Binding a hydrophobic face of a bacterial nitroreductase family protein

This site asks a binder to solve two chemical problems at once: pair with the backbone of a beta strand, and cover the largely nonpolar side chains around it while accommodating scattered charges. The target is a bacterial nitroreductase family protein, possibly one domain of it, and the binder is a 67-residue minibinder. Every structure and binding outcome here is computed; none is measured.

Target sequence: MAPLVLVFLADLSRIERLGQAQGRDPVGLHYLDTFLMGVIDAALAAQNAVVAAEAMGLGTVYVGGMRNQPEEVAKVLGTPPNVFPVFGLVVGRPDPAKPAAIKPRLPQSAVLHREQYQVPADQSQEIGDYNEALRQFMRTHGMREVDWSAQVVERLGSPEALTGRHRLYEALRNAGFRYTDIDSSTEG

Starting binder: MLNFENVTVNVVENADDDIKITFGDIELPKSDLDPETRKKTFRKLMKVLRGSGGDDDDDDLEDLFLL

Co-folded model of the target and the binder:
Amino acid sequence: MAPLVLVFLADLSRIERLGQAQGRDPVGLHYLDTFLMGVIDAALAAQNAVVAAEAMGLGTVYVGGMRNQPEEVAKVLGTPPNVFPVFGLVVGRPDPAKPAAIKPRLPQSAVLHREQYQVPADQSQEIGDYNEALRQFMRTHGMREVDWSAQVVERLGSPEALTGRHRLYEALRNAGFRYTDIDSSTEG
Amino acid sequence: MLNFENVTVNVVENADDDIKITFGDIELPKSDLDPETRKKTFRKLMKVLRGSGGDDDDDDLEDLFLL
């Protein structure tokens, strides 16, 4: 079955056009927080779409590779300045010959802190348990077994491991996102 | 209620298959573009995603789906 691809775009171009129509420059566009808002909007909208698609019996998978060559994605889609591809979501009918499965997640104790953030003195048991849970998932699905903990560190071990995403700020500038430097040394 | 003021969604679909997707009470409209244009756009996007600097190995595919 051929998939549907939803490309989620952080889109500040709409606010820019509103400012132009009013003869104003929305200076907030020049601060990183506004891009962060676009990313958060994209993530929240995408998770709503996942819930809806799954409720209709559809399969979904996120695609972070939209950020590997974002300028090329922009060319394909014809996006204007101040629009940036954050990720994609592939939606399609599940293949009955390849049943979907739920990967184990980190336990709540690793990701939930009450009142204040607590730096764990020793998290090795939780990490080991999670590694084993994932290895068991991999065995069950005929996948190559690896420790999650080693893999996540390796993915950040060099610029080459980032598959082009080390260029994110350059790519943002090429899309027209230009940020005012904030001199944090005078506030400290 | 969430307002999605800073996001736009670009729908790219394979022209060889008619899929209707509904998000809640809203059905995504089918593209008015001719099937060959839709197929070309889909193929260009897939080529960009696959051509991200690694040669044709499994590690490149894993990175494609890594958020």
């Amino acid at each position: 079955m051929a998939p549907l691809v939803l490309v989620f775009l952080a889109d500040l171009s709409r606010i820019e056009r509103l400012g132009q129509a009013q003869g104003r420059d929305p200076v907030g566009l020049h601060y990183l927080d506004t891009f962060l808002m676009g990313v958060i909007d994209a993530a929240l909208a995408a998770q709503n779409a996942v819930v809806a698609a799954e409720a209709m019996g559809l399969g979904t998978v996120y695609v972070g590779g939209m950020r590997n060559q974002p300028e090329e994605v922009a060319k394909v889609l014809g996006t204007p300045p101040n629009v940036f591809p954050v990720f994609g979501l592939v939606v399609g009918r599940p293949d009955p010959a390849k049943p979907a499965a739920i990967k184990p997640r980190l336990p709540q104790s690793a990701v939930l802190h009450r009142e204040q953030y607590q730096v764990p003195a020793d998290q090795s048991q939780e990490i080991g348990d999670y590694n084993e849970a994932l290895r068991q998932f991999m065995r069950t699905h005929g996948m190559r077994e690896v420790d999650w903990s080693a893999q996540v560190v390796e993915r950040l071990g060099s610029p080459e491991a980032l598959t082009g995403r080390h260029r994110l700020y350059e790519a943002l500038r090429n899309a027209g996102f230009r940020y005012t430097d904030i001199d944090s040394s005078t506030e400290g | 209620m969430l307002n999605f003021e800073n996001v736009t969604v670009n729908v790219v679909e394979n022209a060889d298959d008619d899929i209707k997707i509904t998000f809640g009470d809203i059905e995504l409209p089918k593209s008015d573009l001719d099937p060959e244009t839709r197929k070309k756009t889909f193929r260009k996007l897939m080529k960009v995603l696959r051509g991200s600097g690694g040669d044709d190995d499994d590690d490149d595919l894993e990175d494609l789906f890594l958020l």

The binder's first strand pairs with target V5, V7 and L9, and the preceding loop lies by target D11, R14 and D41. Its first helix covers target M66 and V73, while its C-terminal end reaches target V61 to G65, R155 and R165. Each mutant is compared with the template, the best design so far. Mutations always refer to the binder.

The first mutant, K44V, L45F, S52L and L64D, is predicted to bind worse. In the template, binder K44 rests on target V76, L45 on target M66 and V73, and L64 on target V63 and G65, while binder S52 hydrogen bonds to target N68. The mutant cannot be placed reliably, so crowding by phenylalanine or burial of aspartate are only guesses.

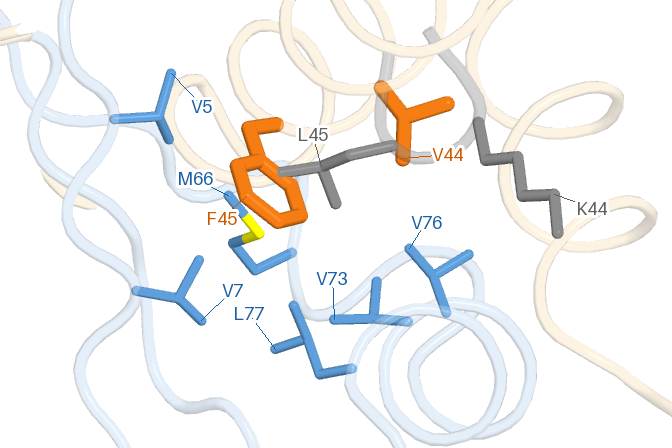
L45F and K44V laid onto the earlier pose near target M66, V73 and V76, with old side chains gray, new ones orange and target residues blue. These views use one predicted model apiece and draw its polar contacts as dashes; the text counts only contacts that most of the models share.

N6K with L28D is predicted to impair binding. Binder N6 hydrogen bonds to target D41, and binder L28 grazes target L6. Lysine might seem a natural partner for D41, but no dependable pose emerges, and either new charge could be responsible.

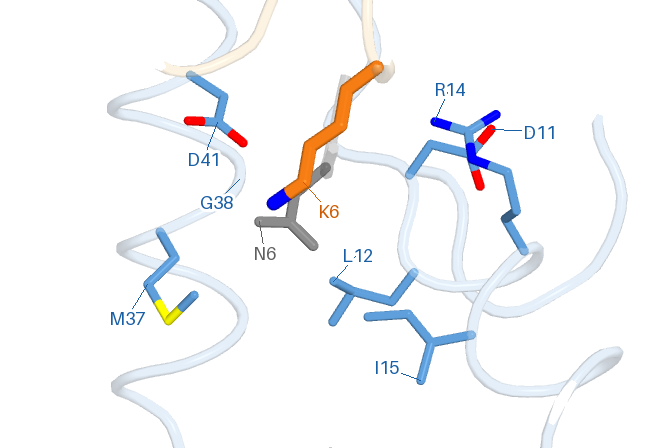
N6K laid onto the earlier pose, near target D11, I15, M37 and D41.

Combining F4E, V7W, N14H and L49V leaves predicted binding about the same. Binder E4 gives up the phenylalanine's contacts with target L44 and A45, while W7 newly reaches target F8 and A45. Binder H14 settles against target P3, and V49 adds target G65 and N68. Gains may be offsetting losses.

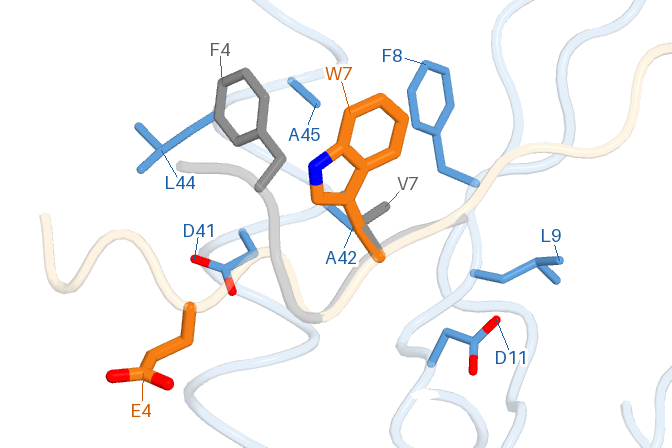
V7W and F4E with target F8, D41, L44 and A45.

L2K and S52D together make no real difference to predicted binding. Binder K2 still touches target L44 and adds a salt bridge to target D41, but D52 loses the serine's hydrogen bond to target N68.

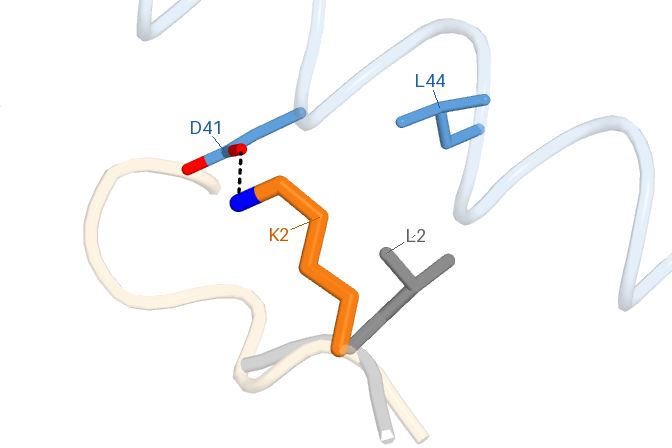
L2K beside target D41 and L44.

With F4Y and E5P, the binder is predicted to bind about as well as before. Binder Y4 keeps a ring against target L44 and A45 and gains a hydrogen bond to target N48. Binder P5 preserves the bond to target R14, which uses the backbone and so needs no glutamate.

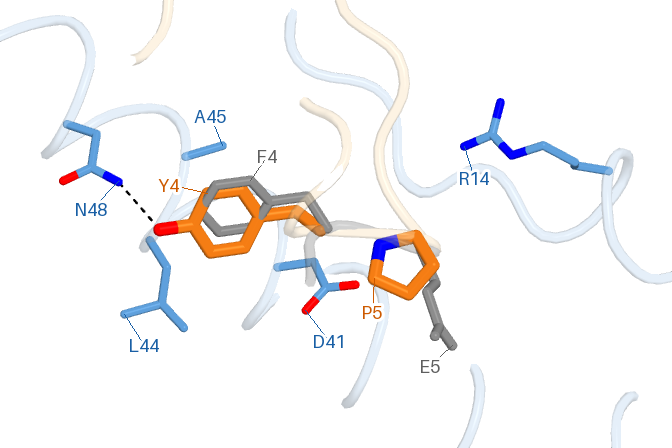
F4Y and E5P with target R14, L44, A45 and N48.

L2H plus L66A is predicted to have little effect on binding. Binder H2 lets go of target L44, and A66 no longer reaches target R155, though its backbone still bonds to target R165. Both leucine side chains seem dispensable here.

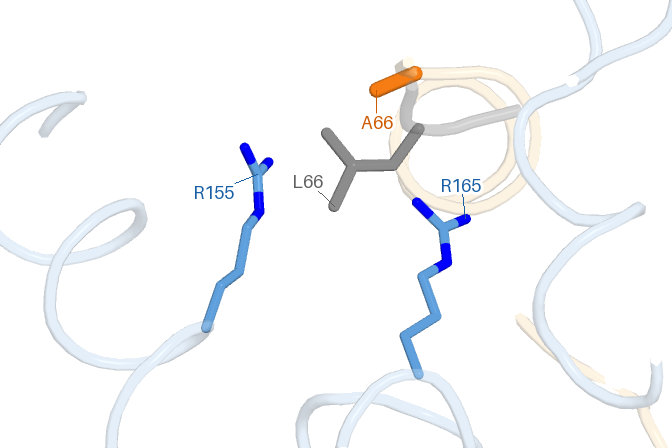
L66A near target R155 and R165.

Predicted binding is essentially level for N6Q with L64I. Binder Q6 loses the asparagine's contacts, and its neighbors lose their bonds to target R14. Binder I64 keeps its backbone bonds to target G64 and G65, and binder L49 gains target V63 and G65. The contacts do not make clear why loosening the loop costs so little.

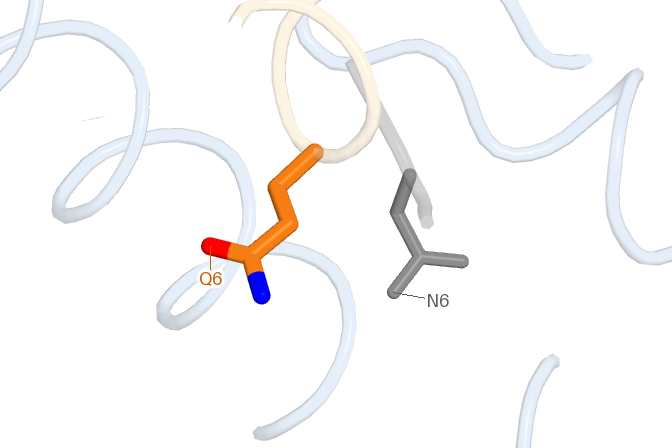
N6Q with the old binder laid onto the new pose, where no target residue is close enough to draw.

The mutant carrying N6Y, T8N, L45F and L67W is predicted to bind worse. Besides enlarging positions 6 and 45, it replaces binder T8, which hydrogen bonds to target D11, and binder L67, which nestles against target Y62 and F87. Its placement is too uncertain to assign blame, though L45F also appears in the first mutant.

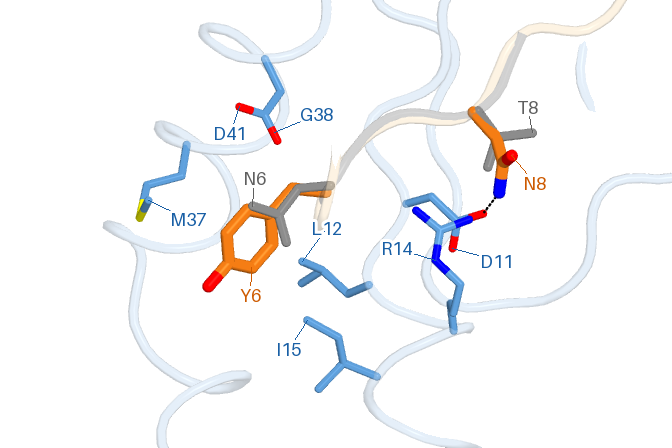
N6Y and T8N near target D11, R14, M37 and D41.

V9M, I21V, T41F and G51Y barely alter predicted binding. Binder M9 covers target L6 and F8 as valine does, and the shorter V21 keeps target L4 but loses target V91. The new rings at binder 41 and 51 only skim target V76 and Q69, so their bulk probably buries little.

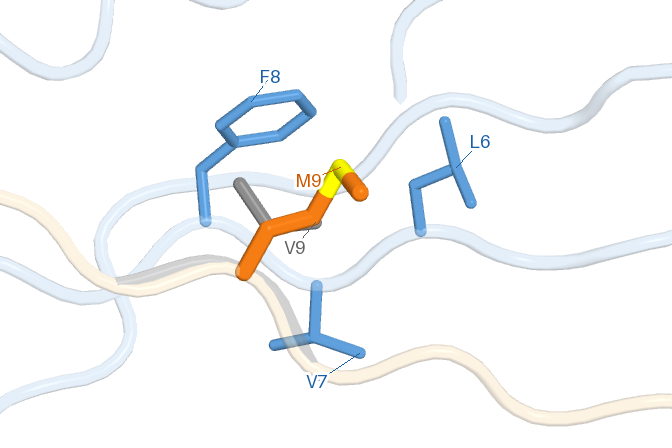
V9M against target L6, V7 and F8.

N6F with N10V is predicted to improve binding. Binder F6 trades the side-chain hydrogen bond to target D41 for contact with target I15, T34 and M37, keeping its backbone bonds to target D11 and D41. Binder V10 retains the pairing with target V7 and contact with target L77. Burying a ring on nonpolar surface is a plausible reason, though valine's preference for strands may also help. This mutant becomes the template.

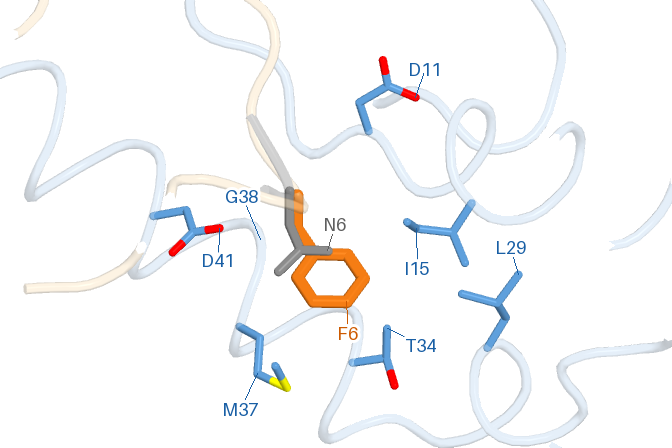
N6F among target I15, T34, M37 and D41.

F4Y and E5P return alongside V12L and F23L, and the mutant is predicted to bind better. Binder Y4 again bonds to target N48. Binder L12 adds contact with target L77, and L23 moves from target A45 to A49 and A53, while binder I21 gains target M56. Since the first pair was neutral earlier, the leucines are likelier contributors, although the background has changed too. All four mutations enter the template.

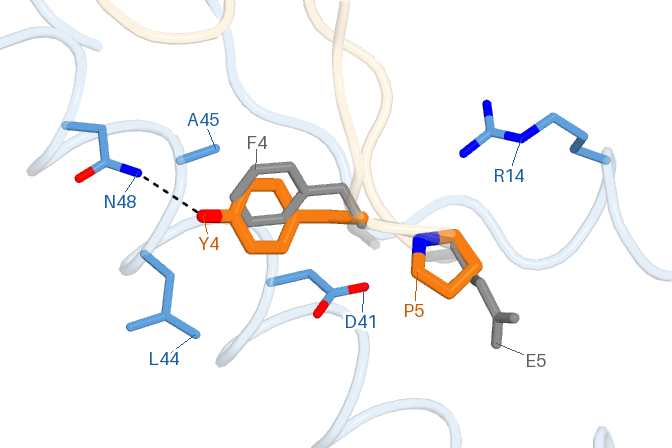
F4Y and E5P beside target R14, D41, L44 and N48.

L2D, Y4M, F42I and E62D are together predicted to impair binding. Binder position 2 has no lasting contact either way. Binder M4 covers the same surface as tyrosine but loses the bond to target N48, I42 loses the ring's contact with target V5, and D62 loses the glutamate's salt bridge to target R155. The shorter side chains at 42 and 62 may simply fall short.

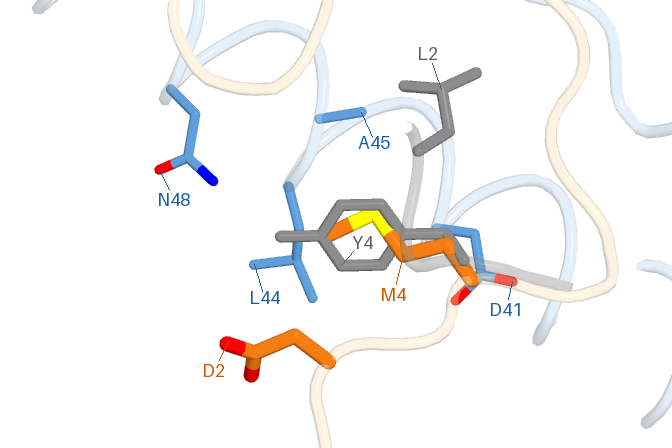
Y4M and L2D with target D41, L44, A45 and N48.

For F65Y with L66I, predicted binding hardly moves. Binder Y65 lies on target V61 and V63 just as phenylalanine does, with no new bond from its hydroxyl. Binder I66 keeps the leucine's contacts with target R155 and R165.

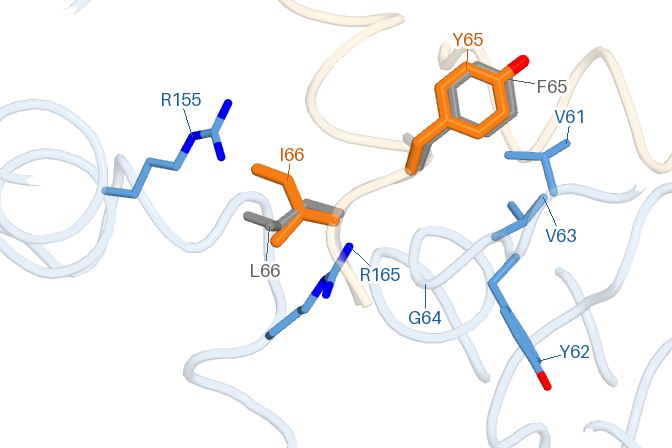
F65Y and L66I with target V61, V63, R155 and R165.

Pairing L28I with L66I gives a mutant predicted to bind better. Binder I66 again changes no contacts, and I28 only brushes target L4 and L6, where leucine sits firmly on target L4. Binder L23 gains target M56, but the bond from binder Y4 to target N48 and the salt bridge from binder E62 disappear. The contacts do not explain the gain; isoleucine may suit the binder's third strand. Both mutations join the template.

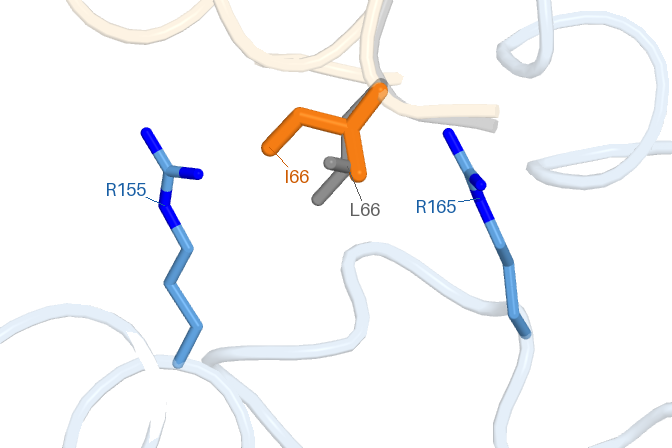
L66I beside target R155 and R165.

L49I and G51A leave predicted binding roughly unchanged. Binder I49 keeps target M66 and adds target G65, while A51, like glycine, scarcely reaches target Q69.

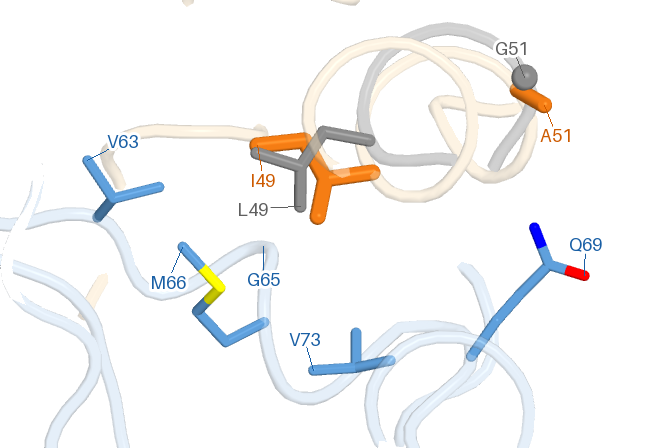
L49I and G51A near target G65, M66 and Q69.

F6Y with L45P is predicted to bind far worse. Binder Y6 keeps its backbone bonds and target I15 and M37, exchanging target T34 for more contact with D41. Binder P45 loses target M66 and V73, and the pose shifts, costing contacts with target L4, A49 and M56. Proline in a helix is the stronger suspect, but the tyrosine's hydroxyl cannot be cleared.

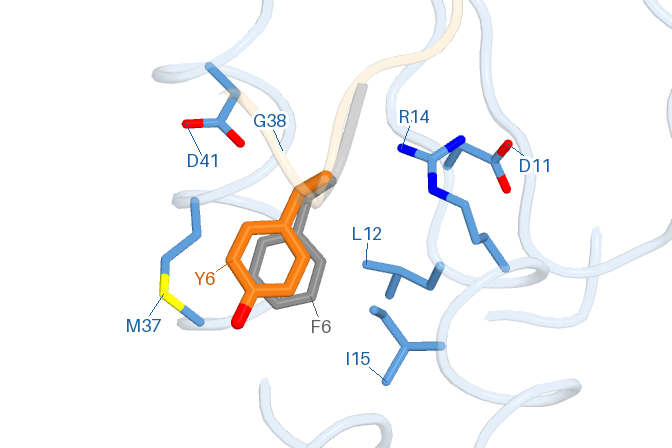
F6Y among target D11, I15, M37 and D41.

Y4N, I19Y, T41I and S52G produce about the same predicted binding. Binder N4 loses target L44 and A45, Y19 loses target M1 and L4, and G52 loses target N68; I41 remains marginal. New contacts elsewhere, including binder M1 with target A45, may compensate.

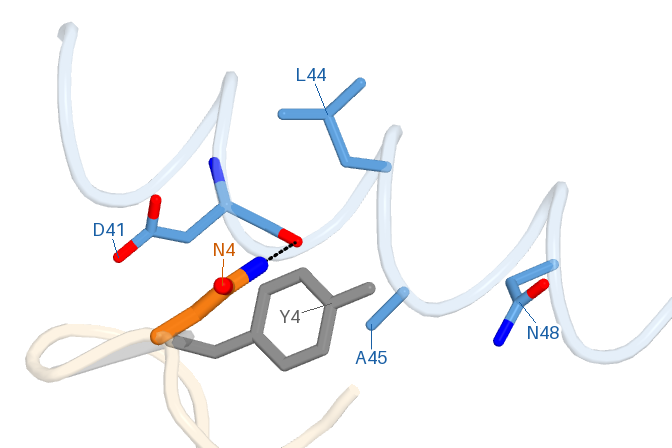
Y4N near target D41, L44, A45 and N48.

The best design overall carries F4Y, E5P, N6F, N10V, V12L, F23L, L28I and L66I. It is predicted to bind far better than the starting binder, with a confidently modelled interface.

Final binder: MLNYPFVTVVVLENADDDIKITLGDIEIPKSDLDPETRKKTFRKLMKVLRGSGGDDDDDDLEDLFIL

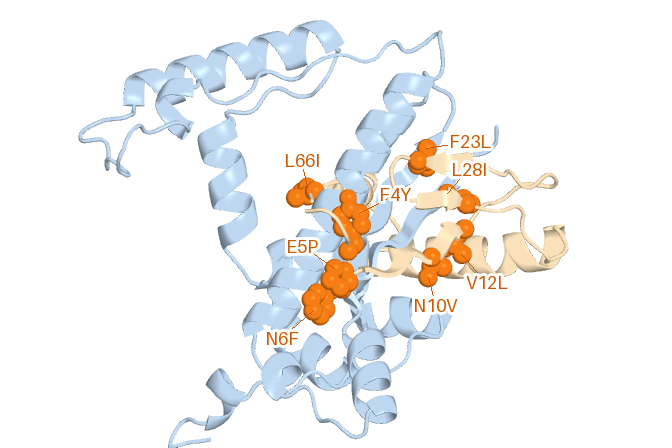
The final complex, with the target pale blue, the binder pale orange and side chains that differ from the start as orange spheres.

The predictions favor a binder that pairs its backbone with target V5, V7, L9 and D11 and surrounds that pairing with nonpolar side chains. That means phenylalanine at binder 6 for target I15, T34 and M37, valine at 10, and leucines at 12 for target L77 and at 23 for target A49, A53 and M56. Isoleucine at 28 is also favored, though all of these arrive in combinations.

On the helical side, the predictions favor keeping binder L45 against target M66 and V73, with an aliphatic residue at 49. At the C-terminal end, they favor retaining the backbone bonds to target G64, G65 and R165, a ring at binder 65 and leucine at 67. Binder positions 2, 4, 41, 51 and 66 appear tolerant.

The mutations to avoid are those found only in mutants predicted to bind worse, especially phenylalanine or proline at 45, lysine or tyrosine at 6, aspartate at 28 or 64, and the set that shortens 42 and 62. None is tested alone. Overall, the modelled gains tend to accompany a better nonpolar fit, while an extra salt bridge or hydrogen bond offers no assurance of improvement.